A binder for this transcriptional repressor from the Telluria group has to cover a chemically mixed site. The target's helices place hydrophobic and aromatic side chains beside charges of both signs, and its neighboring strands offer backbone groups for hydrogen bonding. The problem is to bury the greasy parts without leaving the polar ones unpartnered.

Target sequence: MNKALTTAHTASSATASAPRPEELIRATGARVTQPRIRVLGFLLGHDEPLTHHDILGRLPGAGFDAVTLYRVLEWLTEQGLAHRIAGGDGVWRFSANPGRDSHEHAHFQCTSCEAVTCVTDVPVPRKLKLPEGFTGDEIDLLIRGRCARCAAG

Starting minibinder, 73 residues: QKKFSFRGYEFESEDVLDLMEALLKRKDPISKKIAEEMQELFEPFMFYNRPPDPKYIKRMQELIDEAKKLLYQ

Predicted structure:
Amino acid sequence: MNKALTTAHTASSATASAPRPEELIRATGARVTQPRIRVLGFLLGHDEPLTHHDILGRLPGAGFDAVTLYRVLEWLTEQGLAHRIAGGDGVWRFSANPGRDSHEHAHFQCTSCEAVTCVTDVPVPRKLKLPEGFTGDEIDLLIRGRCARCAAG
Amino acid sequence: QKKFSFRGYEFESEDVLDLMEALLKRKDPISKKIAEEMQELFEPFMFYNRPPDPKYIKRMQELIDEAKKLLYQ
């Protein structure tokens, strides 16, 4: 509650967050539906990749089932608004791509256990110079190496 | 879009989703029960990045067969 004073008075950091999910969805040309808005907005509000259990259990007032969530997550991924990440535990995780053609964080792939994780402290360029006449749709920054667990063993 | 197969059982995720939606539109208790069971089994097929246990493949096919009898008899 009094931690709320820092959280409430740092609302400027919250208001400086990514574009509204409605705007991102509308930019695709598709119907703007409540499940799409709510799921994308939830993903945009989290730095860590989320499982379907995370989304179903933590999204306030969702009221939709796993089938609806699956269809929304598949659609978001197909539109480039989200991406799917393999977890070391065998469960897919999902993270938002703010803006249709951008990623805000890098991914790290362990060459030993093959797990992929988001590395939020590594800056990802939003735009790179391309040869004349080339257009870029997507930038992915992938770092390959050994994760802490595998490097210790 | 995903295909699942085991010992003569084969189905796709899109088929499961379409059948579940059609069953729920019928509103009768048997269709609802089958759709609910299909939904409970859906999670291992859609949200995991490893093959589901073969018993789930067999059970899902049985539910698909029951759904088709109700919808297309």

Every structure here is predicted, and every binding outcome is computed from those structures, not measured. Each round makes a swap in the parent sequence, meaning the best design so far.

## Round 1: K69->R

What K69->R is predicted to do to binding, relative to the parent sequence, is essentially nothing. This position lies in the binder's third helix, where neither lysine nor arginine keeps up contact with the target. K69 stays.

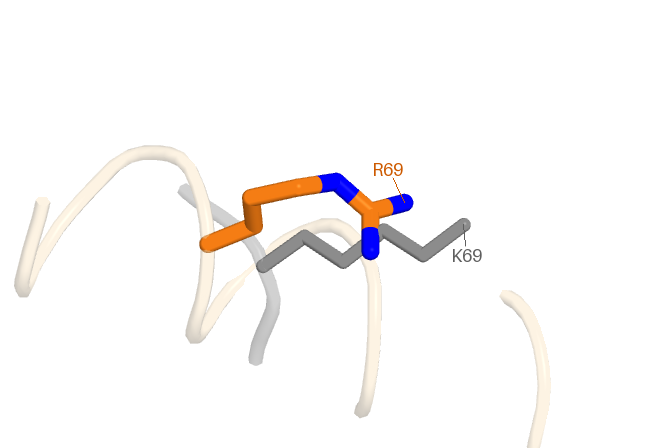
K69->R, with the old side chain gray and the new one orange; target residues, blue in these close-ups, are too distant to appear here. Here and below, any dashes link polar atoms that lie close in one sampled model; the text counts only contacts that most of the models share.

## Round 2: E43->D

Applied to the parent sequence, E43->D is binding-neutral in the model. From the second helix, either acid hydrogen-bonds to the target's H52 and H53 and rests against H52. The shorter side chain apparently still reaches, but offers no advantage, so E43 stays.

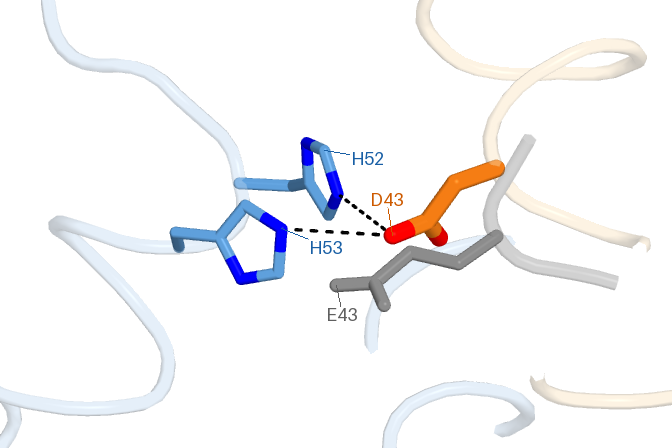
E43->D beside target H52 and H53.

## Round 3: Q1->R

According to the prediction, the Q1->R variant binds about as well as the parent sequence. The N-terminal glutamine only grazes the target's E74 and E78. Arginine could in principle pair with these acids, yet it forms no lasting contact and is not adopted.

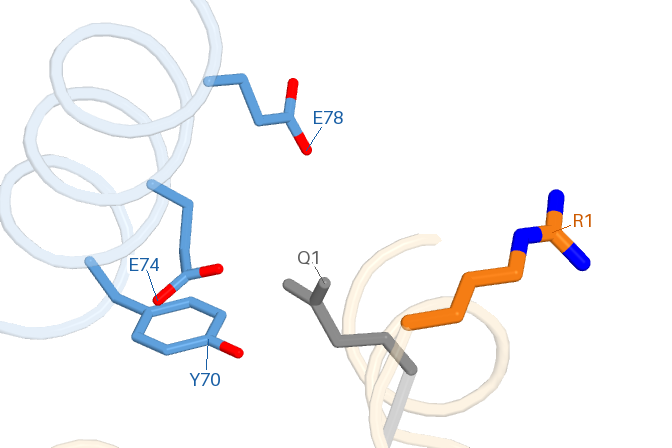
Q1->R with target Y70, E74 and E78.

## Round 4: F47->I

The predicted effect of F47->I is a large loss of binding. F47, in the second helix, lies against the target's H52 and Y70, while its backbone hydrogen-bonds to that of W92. With isoleucine, the binder cannot be placed reliably, so there are no new contacts to compare. A branched aliphatic group is probably a poor substitute for a flat ring among these aromatics. F47 stays.

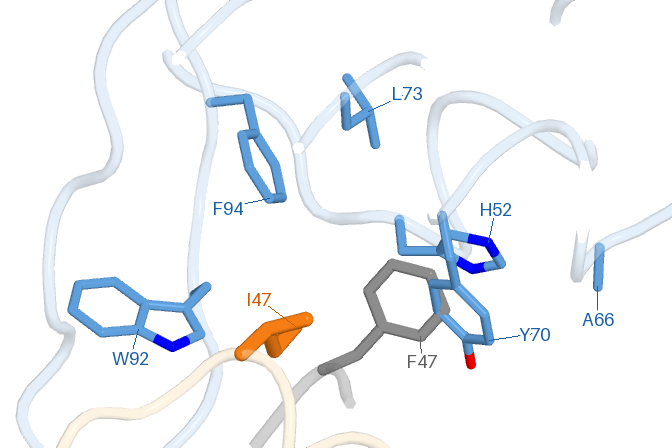
F47->I amid target H52, A66, Y70, L73, W92 and F94.

## Round 5: R50->Y

R50->Y is computed to be neutral for binding. This loop arginine hydrogen-bonds to the target backbone at D89 and G90. Tyrosine instead leans on G90, and the binder's S13 picks up contact with target Y70. The gains and losses may offset each other, and R50 remains.

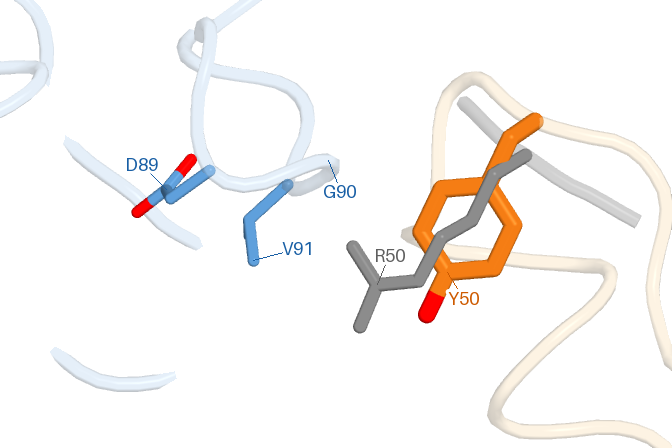
R50->Y near target D89, G90 and V91.

## Round 6: N49->T

The prediction has the N49->T variant binding better than the parent sequence. The loop asparagine contacts the target's G90 and W92, with a backbone-to-backbone hydrogen bond to G90. Threonine preserves all this, reaches A86, and adds a side-chain hydrogen bond to the G90 backbone. Its methyl and hydroxyl groups plausibly suit a spot that is partly nonpolar and partly exposed backbone.

Elsewhere, the binder's Q39 and E43 gain hydrogen bonds to target Y70 as M46 loses contact with it, so the benefit may not be purely local. T49 enters the parent sequence.

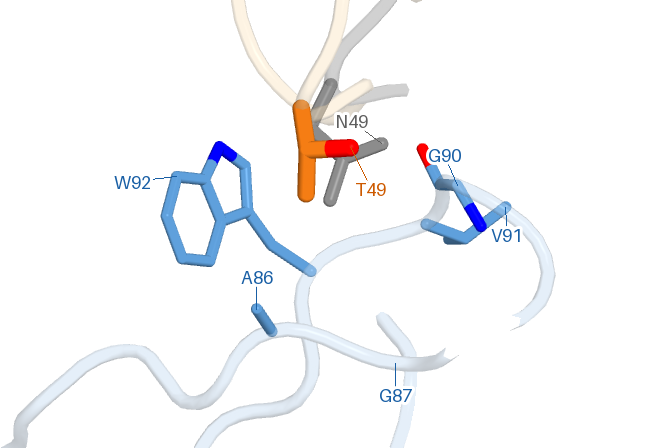
N49->T with target A86, G87, G90, V91 and W92.

## Round 7: E21->L

What E21->L does to predicted binding is reduce it. E21, in the first helix, forms a salt bridge with the target's R71, which leucine merely brushes. The binder's E14 takes up a bridge to R71, but its Q39 loses hold of target Y70. Removing a negative charge beside the arginine is the likely cost. E21 stays.

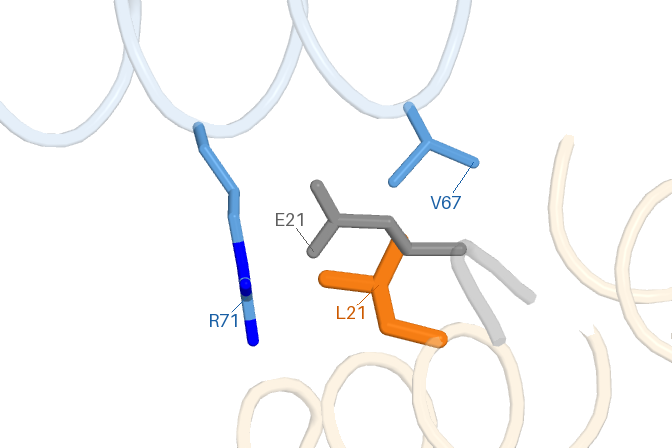
E21->L beside target V67 and R71.

## Round 8: Q1->M

In the model, Q1->M strongly disfavors binding. In the current parent sequence, the Q1 backbone hydrogen-bonds to the target's E74 and E78. Methionine has no persistent contact, and the binder also loses its L17 backbone bond to target R71 and its Q39 contacts with Y70. Why a terminal side chain should matter this much is unclear, especially as arginine was tolerated earlier. The swap is dropped.

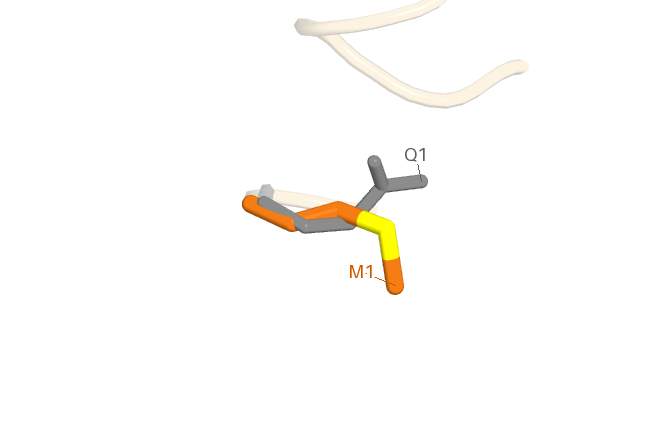
Q1->M, with the old binder superimposed on the new pose and no target residue near enough to draw.

## Round 9: L24->Y

The L24->Y variant is predicted to bind better than the parent sequence. From the first helix, leucine hardly reaches the target's V67, whereas tyrosine settles against it. The longer, broader side chain probably covers more of this hydrophobic residue. Y24 is carried forward.

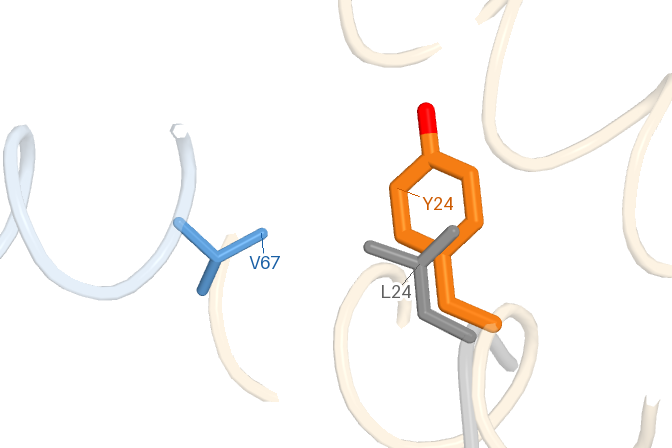
L24->Y next to target V67.

## Round 10: D18->K

The computed effect of D18->K is a sharp reduction in binding. D18, in the first helix, is salt-bridged to the target's R71. Lysine makes only glancing contact, and the bond from binder Q39 to target Y70 disappears. Charge reversal presumably replaces attraction to the arginine with repulsion. D18 stays.

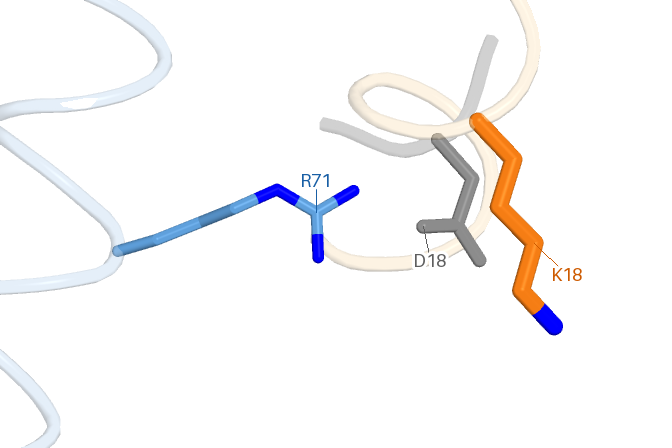
D18->K beside target R71.

## Round 11: E21->D

Applied to the parent sequence, E21->D is predicted to be binding-neutral. The shorter acid loses the salt bridge and only skims the target's V67 and R71. Since leucine did worse here, a negative charge near R71 may matter more than the direct bridge. E21 is retained.

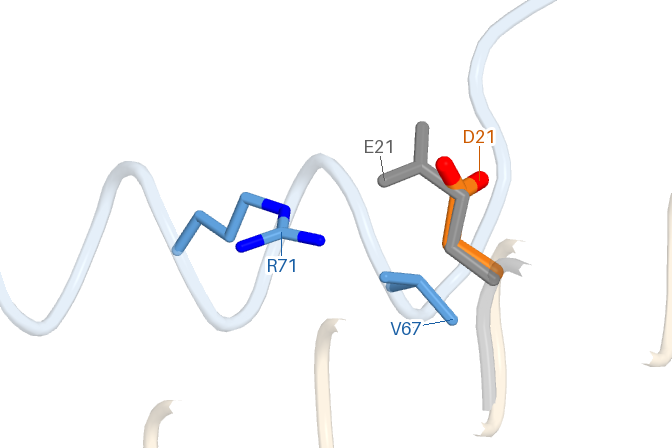
E21->D with target V67 and R71.

## Round 12: L17->H

According to the prediction, the L17->H variant binds far worse than the parent sequence. L17, in the first helix, nestles among the target's V67, Y70 and R71. Histidine still meets V67 and hydrogen-bonds to R71, but leaves Y70. The binder's Y24 also slips off V67, and its Q39 stops bonding to Y70. A polar ring seems ill suited to this spot, and L17 stays.

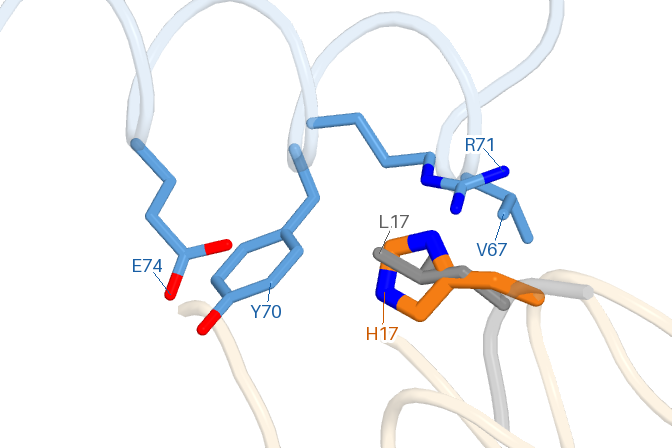
L17->H among target V67, Y70, R71 and E74.

## Round 13: E43->N

What E43->N is expected to do to binding is weaken it. E43 now hydrogen-bonds to the target's H52 and Y70, while asparagine is left with a faint contact to H52. The Y24 contact and the Q39 hydrogen bond go too. The similarly sized aspartate was tolerated, though in an earlier parent sequence, which points to lost charge more than lost length. E43 stays.

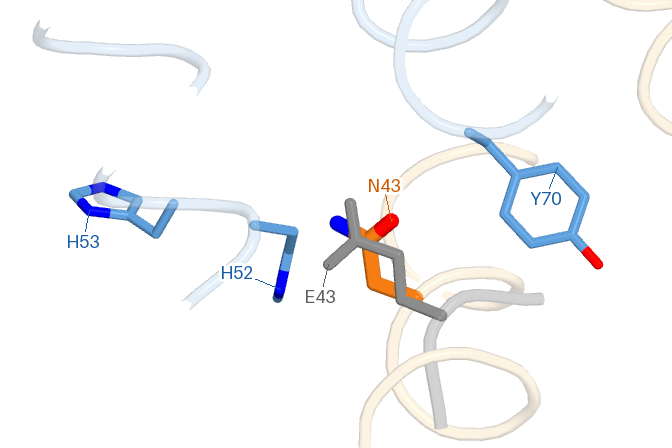
E43->N near target H52, H53 and Y70.

## Round 14: S13->D

S13->D heavily disfavors binding in the prediction. This first-helix serine hydrogen-bonds to the target's E74. Aspartate bonds to Y70 instead and puts a negative charge close to E74, while the binder's L17 and Y24 both come away from target V67. Repulsion between the acids may be displacing the helix. S13 stays.

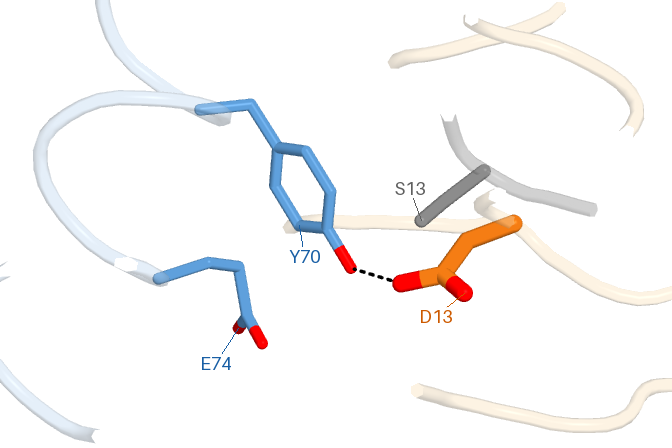
S13->D with target Y70 and E74.

## Round 15: Q1->S

The model has the Q1->S variant binding better than the parent sequence. The glutamine backbone hydrogen-bonds to the target's E74 and E78, and serine keeps only the bond to E78. These contacts do not explain the gain. S1 joins the parent sequence.

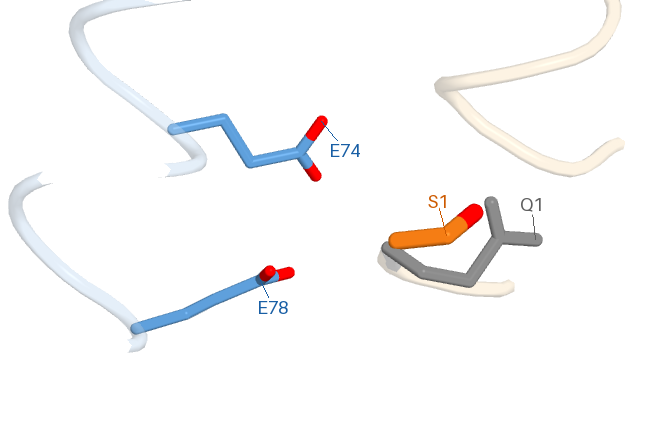
Q1->S beside target E74 and E78.

## Round 16: L17->Q

The predicted effect of L17->Q is a steep drop in binding. Like histidine, glutamine still touches the target's V67 and hydrogen-bonds to R71, but gives up Y70. The binder's S13, Y24 and Q39 lose interactions as well. Both polar replacements suggest that a side-chain hydrogen bond cannot repay the loss of leucine's hydrophobic fit. L17 stays.

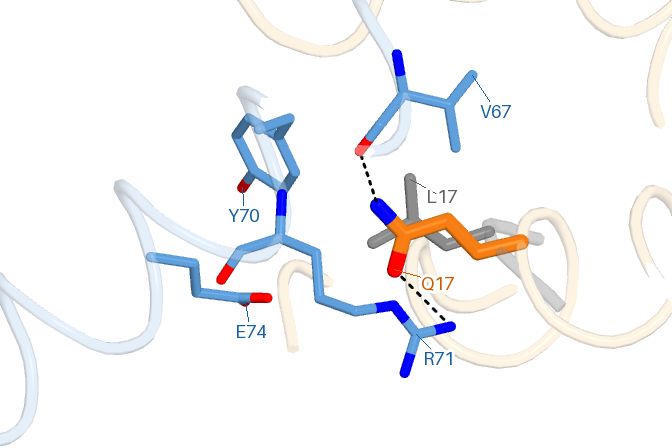
L17->Q among target V67, Y70, R71 and E74.

## Round 17: K2->N

Applied to the parent sequence, K2->N is computed to be binding-neutral. K2, in the N-terminal loop, bonds through its backbone to the target's E74 but sits near the like-charged R84. Asparagine removes that charge and adds a side-chain bond to E74. These changes may count for little on a flexible end, and K2 remains.

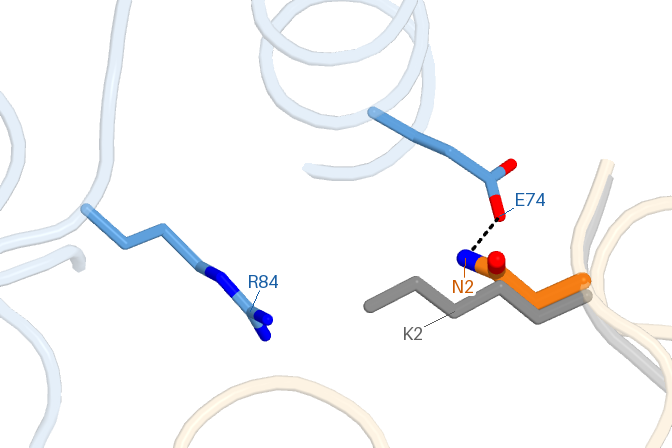
K2->N with target E74 and R84.

## The final design

The best design carries Q1->S/L24->Y/N49->T. It is predicted to bind far better than the starting design, with a confidently modelled interface.

Final sequence: SKKFSFRGYEFESEDVLDLMEALYKRKDPISKKIAEEMQELFEPFMFYTRPPDPKYIKRMQELIDEAKKLLYQ

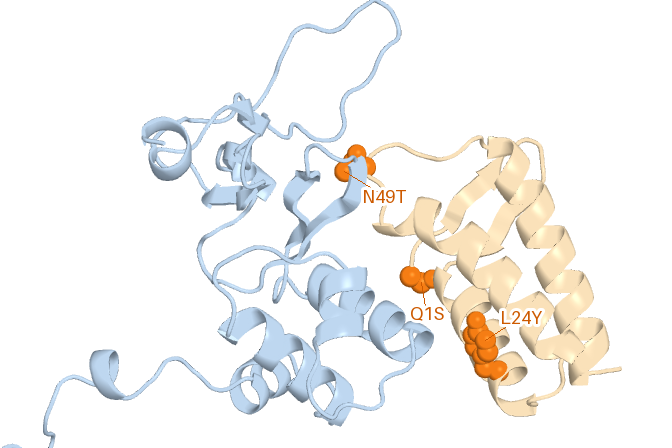
The final complex, with the target pale blue, the binder pale orange and the side chains that differ from the start as orange spheres.

## What this target wants

The predictions favor nonpolar and aromatic cover for the middle of the site: leucine at binder position 17 against target V67, Y70 and R71, tyrosine at 24 over V67, and phenylalanine at 47 against H52, Y70 and F94.

Around this core, they favor acids at binder positions 18 and 21 for target R71, an acid at 43 for H52 and Y70, and serine at 13 for E74. Binder positions 47 to 49 make backbone hydrogen bonds with target W92 and G90, and threonine is preferred at 49. Serine does best of the residues tried at position 1, for unclear reasons, while the swaps at 2, 50 and 69 make little difference.

The changes to avoid, according to the predictions, are a polar side chain at binder position 17, isoleucine at 47, a positive charge at 18, an acid at 13, loss of charge at 21 or 43, and methionine at 1.